The target was the bacterial thiamine biosynthesis protein ThiS: MKVVVNGQERKIDRSSTGLDLLRVLELDPRTVVVELNKEIVRRTALSETRLRDGDRIEIVHFVGGG

The starting design was an 83-residue minibinder: SSNNLIRLTVTIELTLNGKPLTVSLTRVEKGKMFDPTEVYRSAFSLFTYGLPNMVENGDITKADAKRLKDEMARKVKEAVAAQ

The predicted pose of the binder on its target:
Amino acid sequence: MKVVVNGQERKIDRSSTGLDLLRVLELDPRTVVVELNKEIVRRTALSETRLRDGDRIEIVHFVGGG
Amino acid sequence: SSNNLIRLTVTIELTLNGKPLTVSLTRVEKGKMFDPTEVYRSAFSLFTYGLPNMVENGDITKADAKRLKDEMARKVKEAVAAQ
């Protein structure tokens, strides 16, 4: 299936979750804010959030702060 | 001719617990015009929209969230003005 991540189309496996997407992108869930279709996905909900074809995901990355 | 994909990364440096906290957003756009101002504003909106969840997760305090939001707003405004 195809999703759009920060404006870029990406092919991902069917039944991928938000956490699976972060693994593919090599991003640590503790260092990002994920928005799925204009709704924030809580870190603890990433593994339960199934992605669907055509989903729009925005990811802000942050590092540091101790 | 066709529109090319344009990749833009914006970065805002904040301070948390006396250390740098770096916020970045990479946006890929297809089109004739790509406005860095909109990417800075998207970074502001997305980061600040996520702050309550960071408080709930115990990553930061409510006071930290308020201060980070205010700092982010100021630095995004400065970055936009420099465009």

The site centred on the target's last strand, Glu58 to Val63, and the glycine tail beyond it. The binder's second strand ran alongside, making backbone hydrogen bonds with target His61, Val63, Gly65 and Asn6. Its first helix covered target Val60 and Phe62 and reached a more polar patch around Glu35, Arg42 and Arg43. All structures and outcomes here came from computation, not from experiments.

The first candidate carried S24T, at a second-strand position whose backbone paired with target His61. The edit appeared to improve predicted binding, and this became the parent sequence, the base for further edits. Thr24 made the same hydrogen bond, so the contacts did not explain the gain, though threonine's preference for strands may have helped.

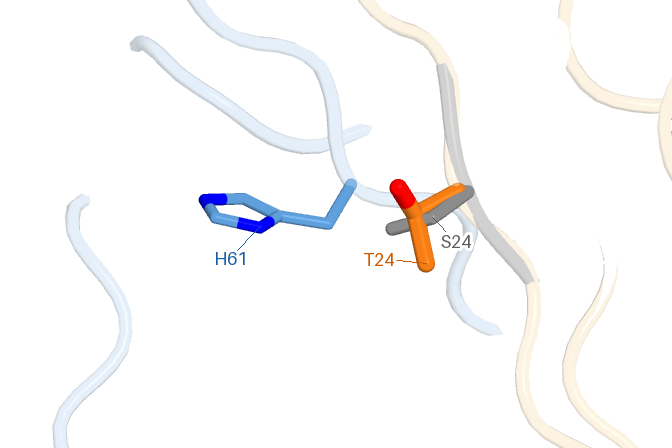
S24T beside target His61, with the old side chain in gray, the new one in orange and target residues in blue. Dashes in these pictures mark polar contacts in a single prediction; some don't hold up in repeat predictions, and the text doesn't count them.

Next came P20L/F47I/M54I. The backbone of binder Pro20 had bonded to target Gly65, while Phe47 and Met54 in the helix rested against target Phe62. Following these edits, the complex showed greatly impaired predicted binding, and the binder could no longer be placed reliably. Reshaping both helix contacts with Phe62 was a plausible cause, but could not be separated from losing the proline.

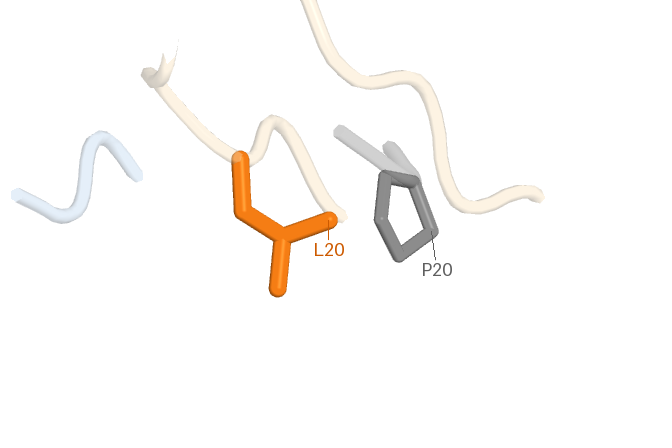
P20L, with the old binder laid onto the new pose.

Y49R changed a helix residue that had leaned on target Ile40. It left the design a much stronger predicted binder and joined the parent sequence. Arg49 kept the Ile40 contact and added a salt bridge to target Glu35 and a hydrogen bond to the backbone of target Lys38. Arginine probably suited this spot because its long stem could cover a hydrophobic neighbour while its charged tip reached polar partners.

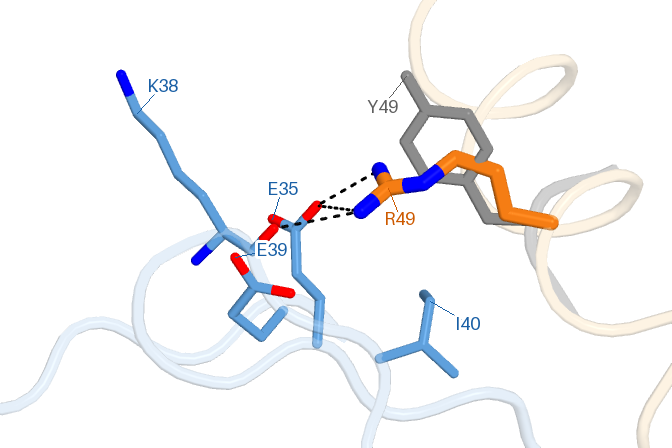
Y49R among target Glu35, Lys38, Glu39 and Ile40.

N57D put an acid where the binder's asparagine had touched target Arg43. It made little difference to predicted complex formation and was not kept. Asp57 formed salt bridges with target Arg42 and Arg43, but these may only have repaid the cost of drawing the charges away from water.

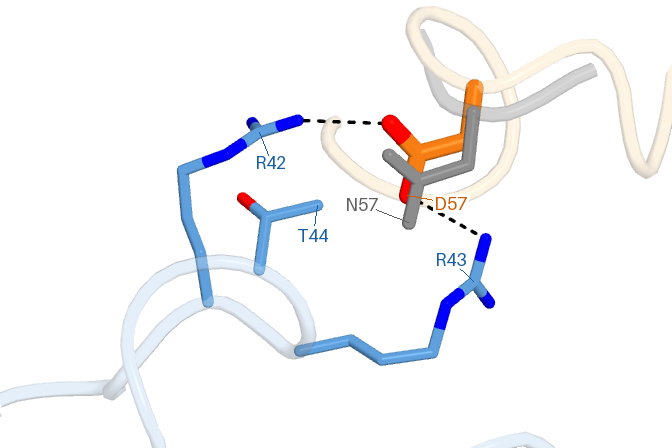
N57D near target Arg42, Arg43 and Thr44.

T22Q altered a strand residue whose backbone paired with target Val63. The variant showed essentially unchanged binding in the model, and the parent sequence stood. Gln22 preserved the pairing, which did not directly involve the side chain.

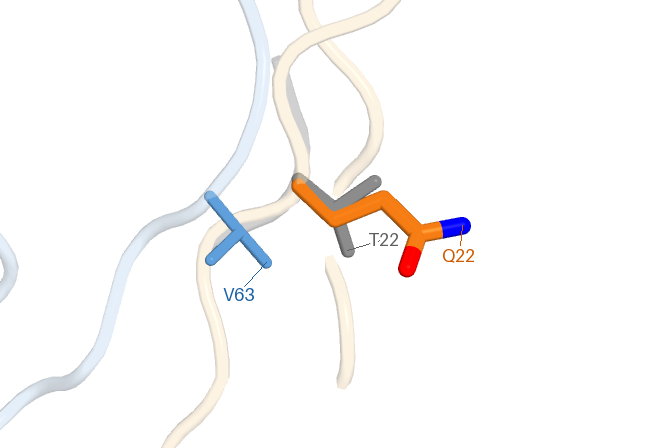
T22Q beside target Val63.

R49V replaced the arginine that engaged target Glu35, Lys38 and Ile40. This appeared to impair predicted binding severely, so Arg49 stayed. Valine held only the Ile40 contact, although elsewhere binder Arg27 settled against target Asn6. Tyrosine, arginine and valine all touched Ile40, which suggested that arginine's advantage lay in its polar bonds.

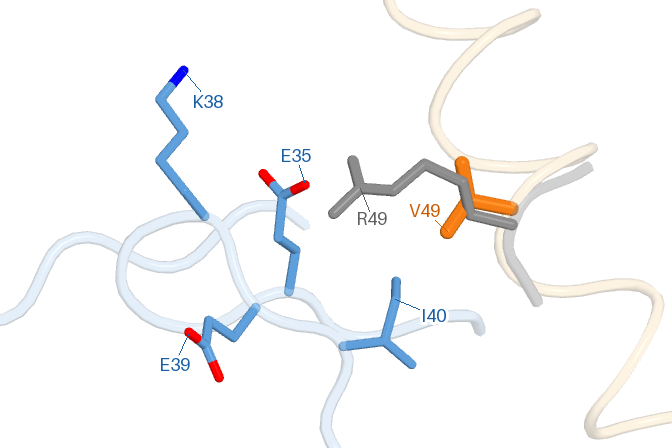
R49V among target Glu35, Lys38, Glu39 and Ile40.

A81E fell in the binder's second helix, where alanine had no lasting contact with the target. Following the edit, the modelled complex showed about the same binding, and alanine was retained. The glutamate found no steady partner either, as expected away from the interface.

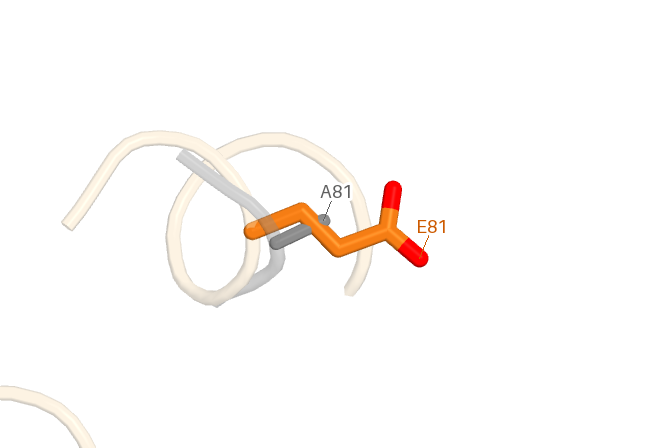
A81E on the binder.

N17H changed a loop residue that had hydrogen-bonded to the backbone of target Gly65. It left the design an equally good binder by prediction, or nearly so, and was not carried forward. His17 only grazed Gly65, implying that the original bond to this probably flexible tail was worth little.

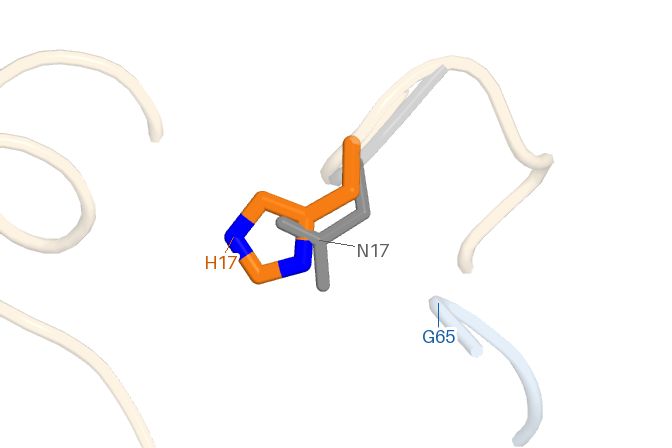
N17H near target Gly65.

L21I/V23I/M54L edited the binder around target Phe62. Leu21 had lain along target Phe62 to Gly65, Val23 had brushed target Val60 to Phe62, and Met54 had touched Phe62 itself. The predicted consequence for complex formation was a loss, and the edits were dropped.

Ile23 and Leu54 both met Phe62, but Ile21 retained only target Gly64. Binder Leu16 and Asn57 also lost their packing, and Arg49 lost its bond to target Lys38. Since all three edits stayed hydrophobic, shape was the likely problem, though none could be blamed alone.

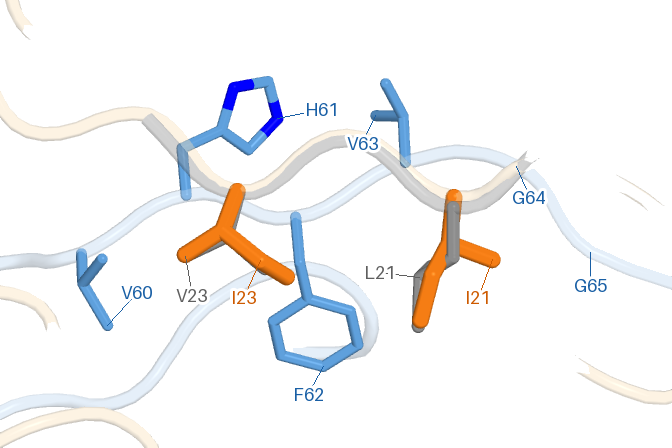
L21I and V23I along target Val60 to Gly65.

L16H changed a first-strand residue that rested on target Gly65. The variant showed about the same computed binding, and leucine stayed. His16 touched the same glycine, so this peripheral contact apparently did not require an aliphatic side chain.

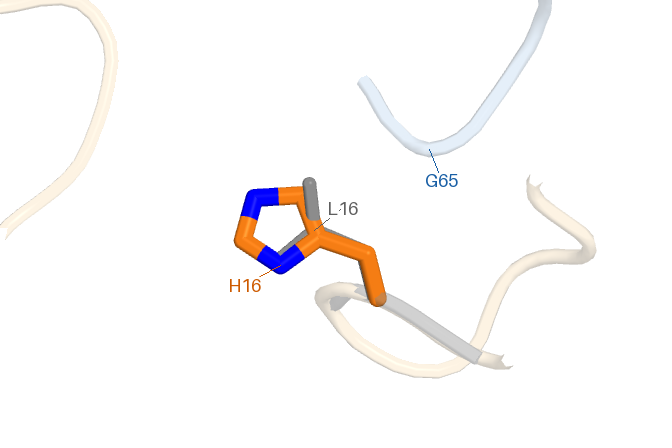
L16H beside target Gly65.

L21I/N53Q/N57D replaced the leucine along the target's tail and two helix asparagines: Asn53, hydrogen-bonded to target Arg42, and Asn57, against target Arg43. The combination appeared to impair predicted binding and was set aside.

Ile21 only skimmed the target, and binder Leu16 lost target Gly65. Gln53 touched both arginines but bonded to the Arg43 backbone instead of Arg42, while Asp57 made a salt bridge with Arg43. Because N57D alone had been neutral, the other two edits were the likelier causes.

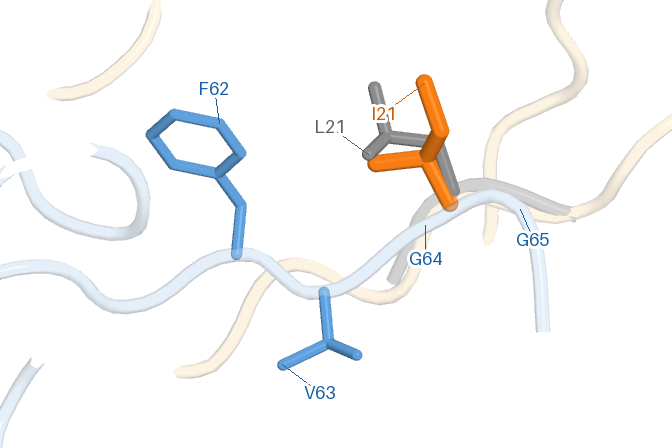
L21I along target Phe62 to Gly65.

F47Y added a hydroxyl to the binder ring that lay against target Phe62. Following this edit, predicted binding was largely unchanged, and the parent sequence kept phenylalanine. Tyr47 maintained the contact, suggesting that either aromatic ring could serve.

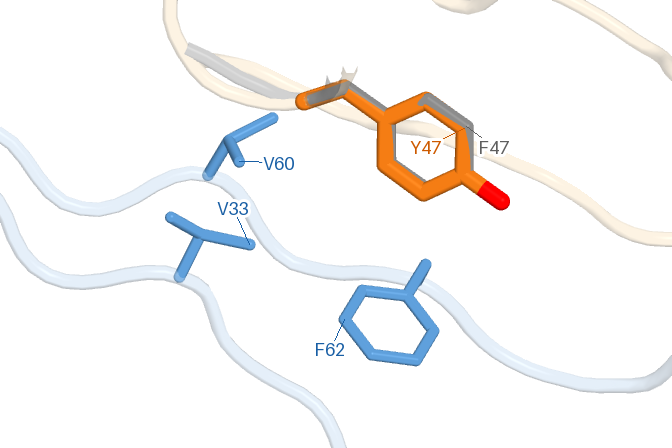
F47Y near target Val33, Val60 and Phe62.

In T22Y/R27N/F47E, the outgoing residues had supplied a backbone bond to target Val63, a salt bridge to target Glu58 and packing against target Phe62, respectively. The edits left a far weaker predicted binder with no dependable placement, and were discarded. Putting a charge beside Phe62 and removing the partner of Glu58 could both have contributed.

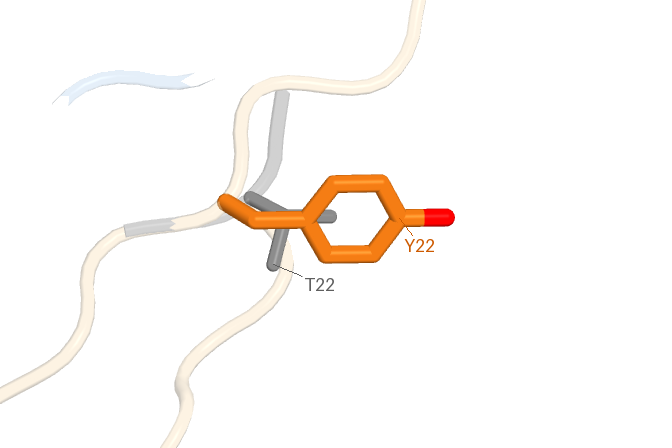
T22Y, with the old binder superimposed on the new pose.

L21S/T22R/V23H rewrote consecutive strand residues that had run along target Val60 to Gly65. The computed result for complex formation was a large loss, so the parent sequence stood. No reliable bound arrangement emerged. Polar replacements for binder Leu21 and Val23 may have removed the hydrophobic support for strand pairing.

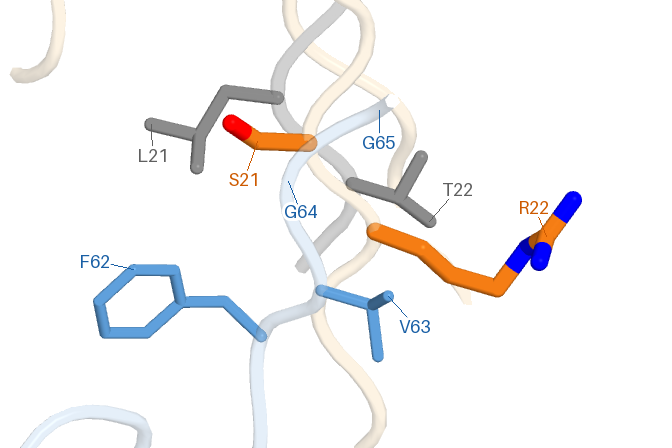
L21S and T22R beside target Phe62 to Gly65.

R27Y/F47V/N57E changed the binder's partners for target Glu58, Phe62 and Arg43, respectively. The variant showed sharply reduced binding in the model and was not kept.

Contacts nevertheless remained plentiful. Tyr27 hydrogen-bonded to target Glu58, Val47 touched target Val60 and Phe62, and Glu57 bonded to target Arg43 and Thr44. Binder Asp59 even gained a salt bridge to target Arg30. These apparently could not offset what went missing, including the Glu58 salt bridge, the aromatic ring at binder position 47, some packing on the target's tail and the bond from Arg49 to target Lys38.

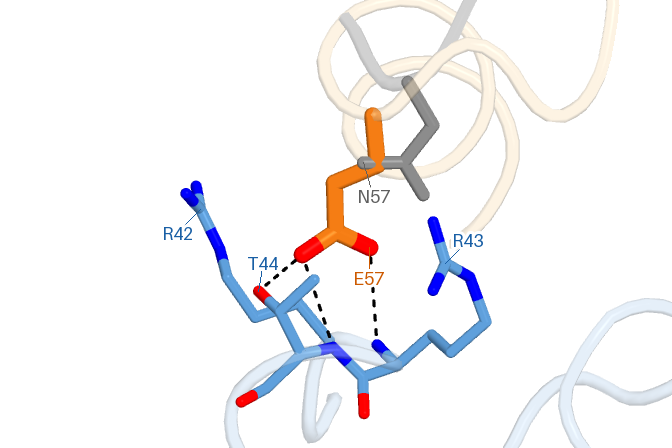
N57E near target Arg42, Arg43 and Thr44.

V23L enlarged a strand residue that had made only glancing contact with target Val60 to Phe62. It appeared to impair predicted binding, and valine stayed. Leu23 did pack against Val60, so the contacts gave no clear explanation. Valine may simply have fitted the strand and the available space better.

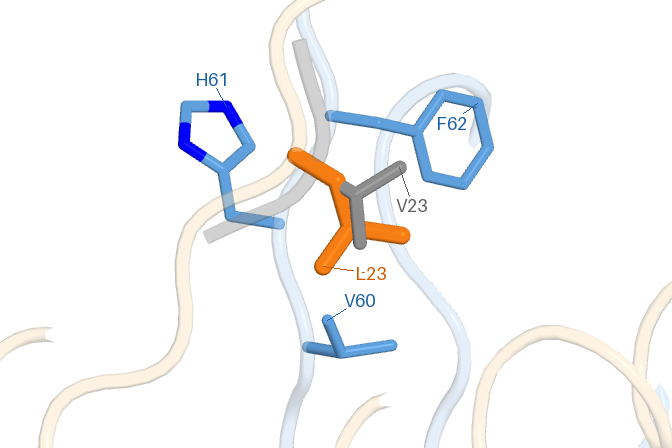
V23L beside target Val60, His61 and Phe62.

T24S/F34P/L46I restored serine opposite target His61, changed a loop residue with no steady target contact, and replaced a helix leucine lying on target Glu35, Glu58 and Val60. Following these edits, the complex showed improved predicted binding, and the candidate became the parent sequence.

Ile46 kept those contacts and added target Val33, while binder Phe47 now reached target Val60. Ser24 held the same backbone bond, and Pro34 made no steady contact. Closer helix packing or a stiffer loop could have explained the gain, but no edit was isolated on this parent, and serine had earlier trailed threonine.

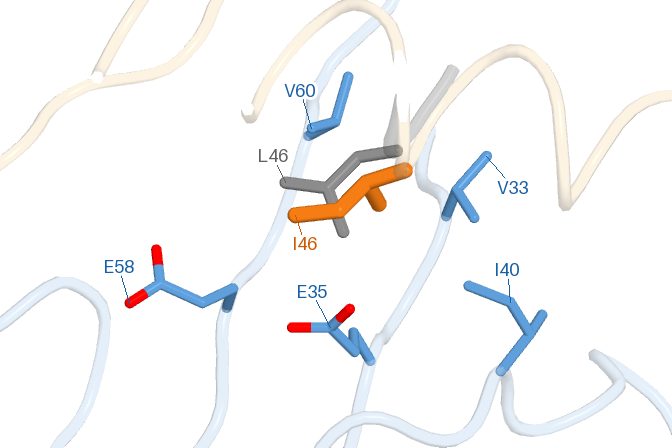
L46I among target Val33, Glu35, Ile40, Glu58 and Val60.

That candidate was the best overall, differing from the start by F34P/L46I/Y49R and predicted to bind far better: SSNNLIRLTVTIELTLNGKPLTVSLTRVEKGKMPDPTEVYRSAFSIFTRGLPNMVENGDITKADAKRLKDEMARKVKEAVAAQ

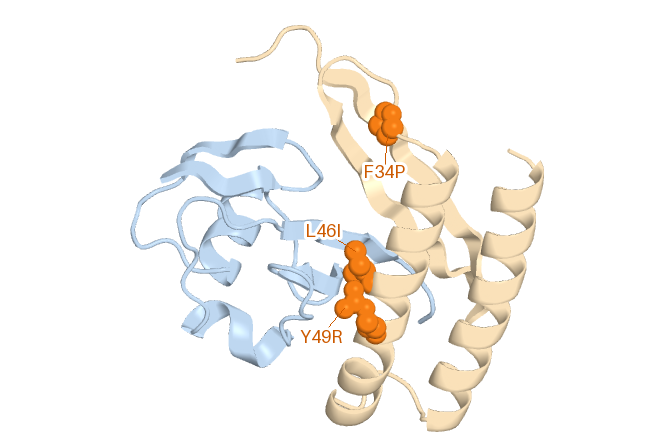
The whole final complex, with the target in pale blue, the binder in pale orange and side chains that differ from the start as orange spheres.

The predictions favored a binder that paired a strand with ThiS through the backbones of positions 20, 22, 24, 26 and 28. Threonine or glutamine served at 22, and threonine beat serine at 24 when compared alone. The clearest side-chain preference was arginine at binder position 49, spanning target Glu35, Lys38 and Ile40.

Around target Val60 and Phe62, the favored binder surface was hydrophobic: Leu21, Val23, Leu25, Ile46, an aromatic ring at 47, and Met54. At the rim, the best design kept Arg27 against target Glu58, Asn53 and Glu56 against target Arg42, and Asp59 against target Arg43.

The predictions argued against losing Arg49, enlarging Val23, and combinations that put polar or beta-branched residues at binder positions 21 or 47. Extra salt bridges from position 57 brought no predicted gain.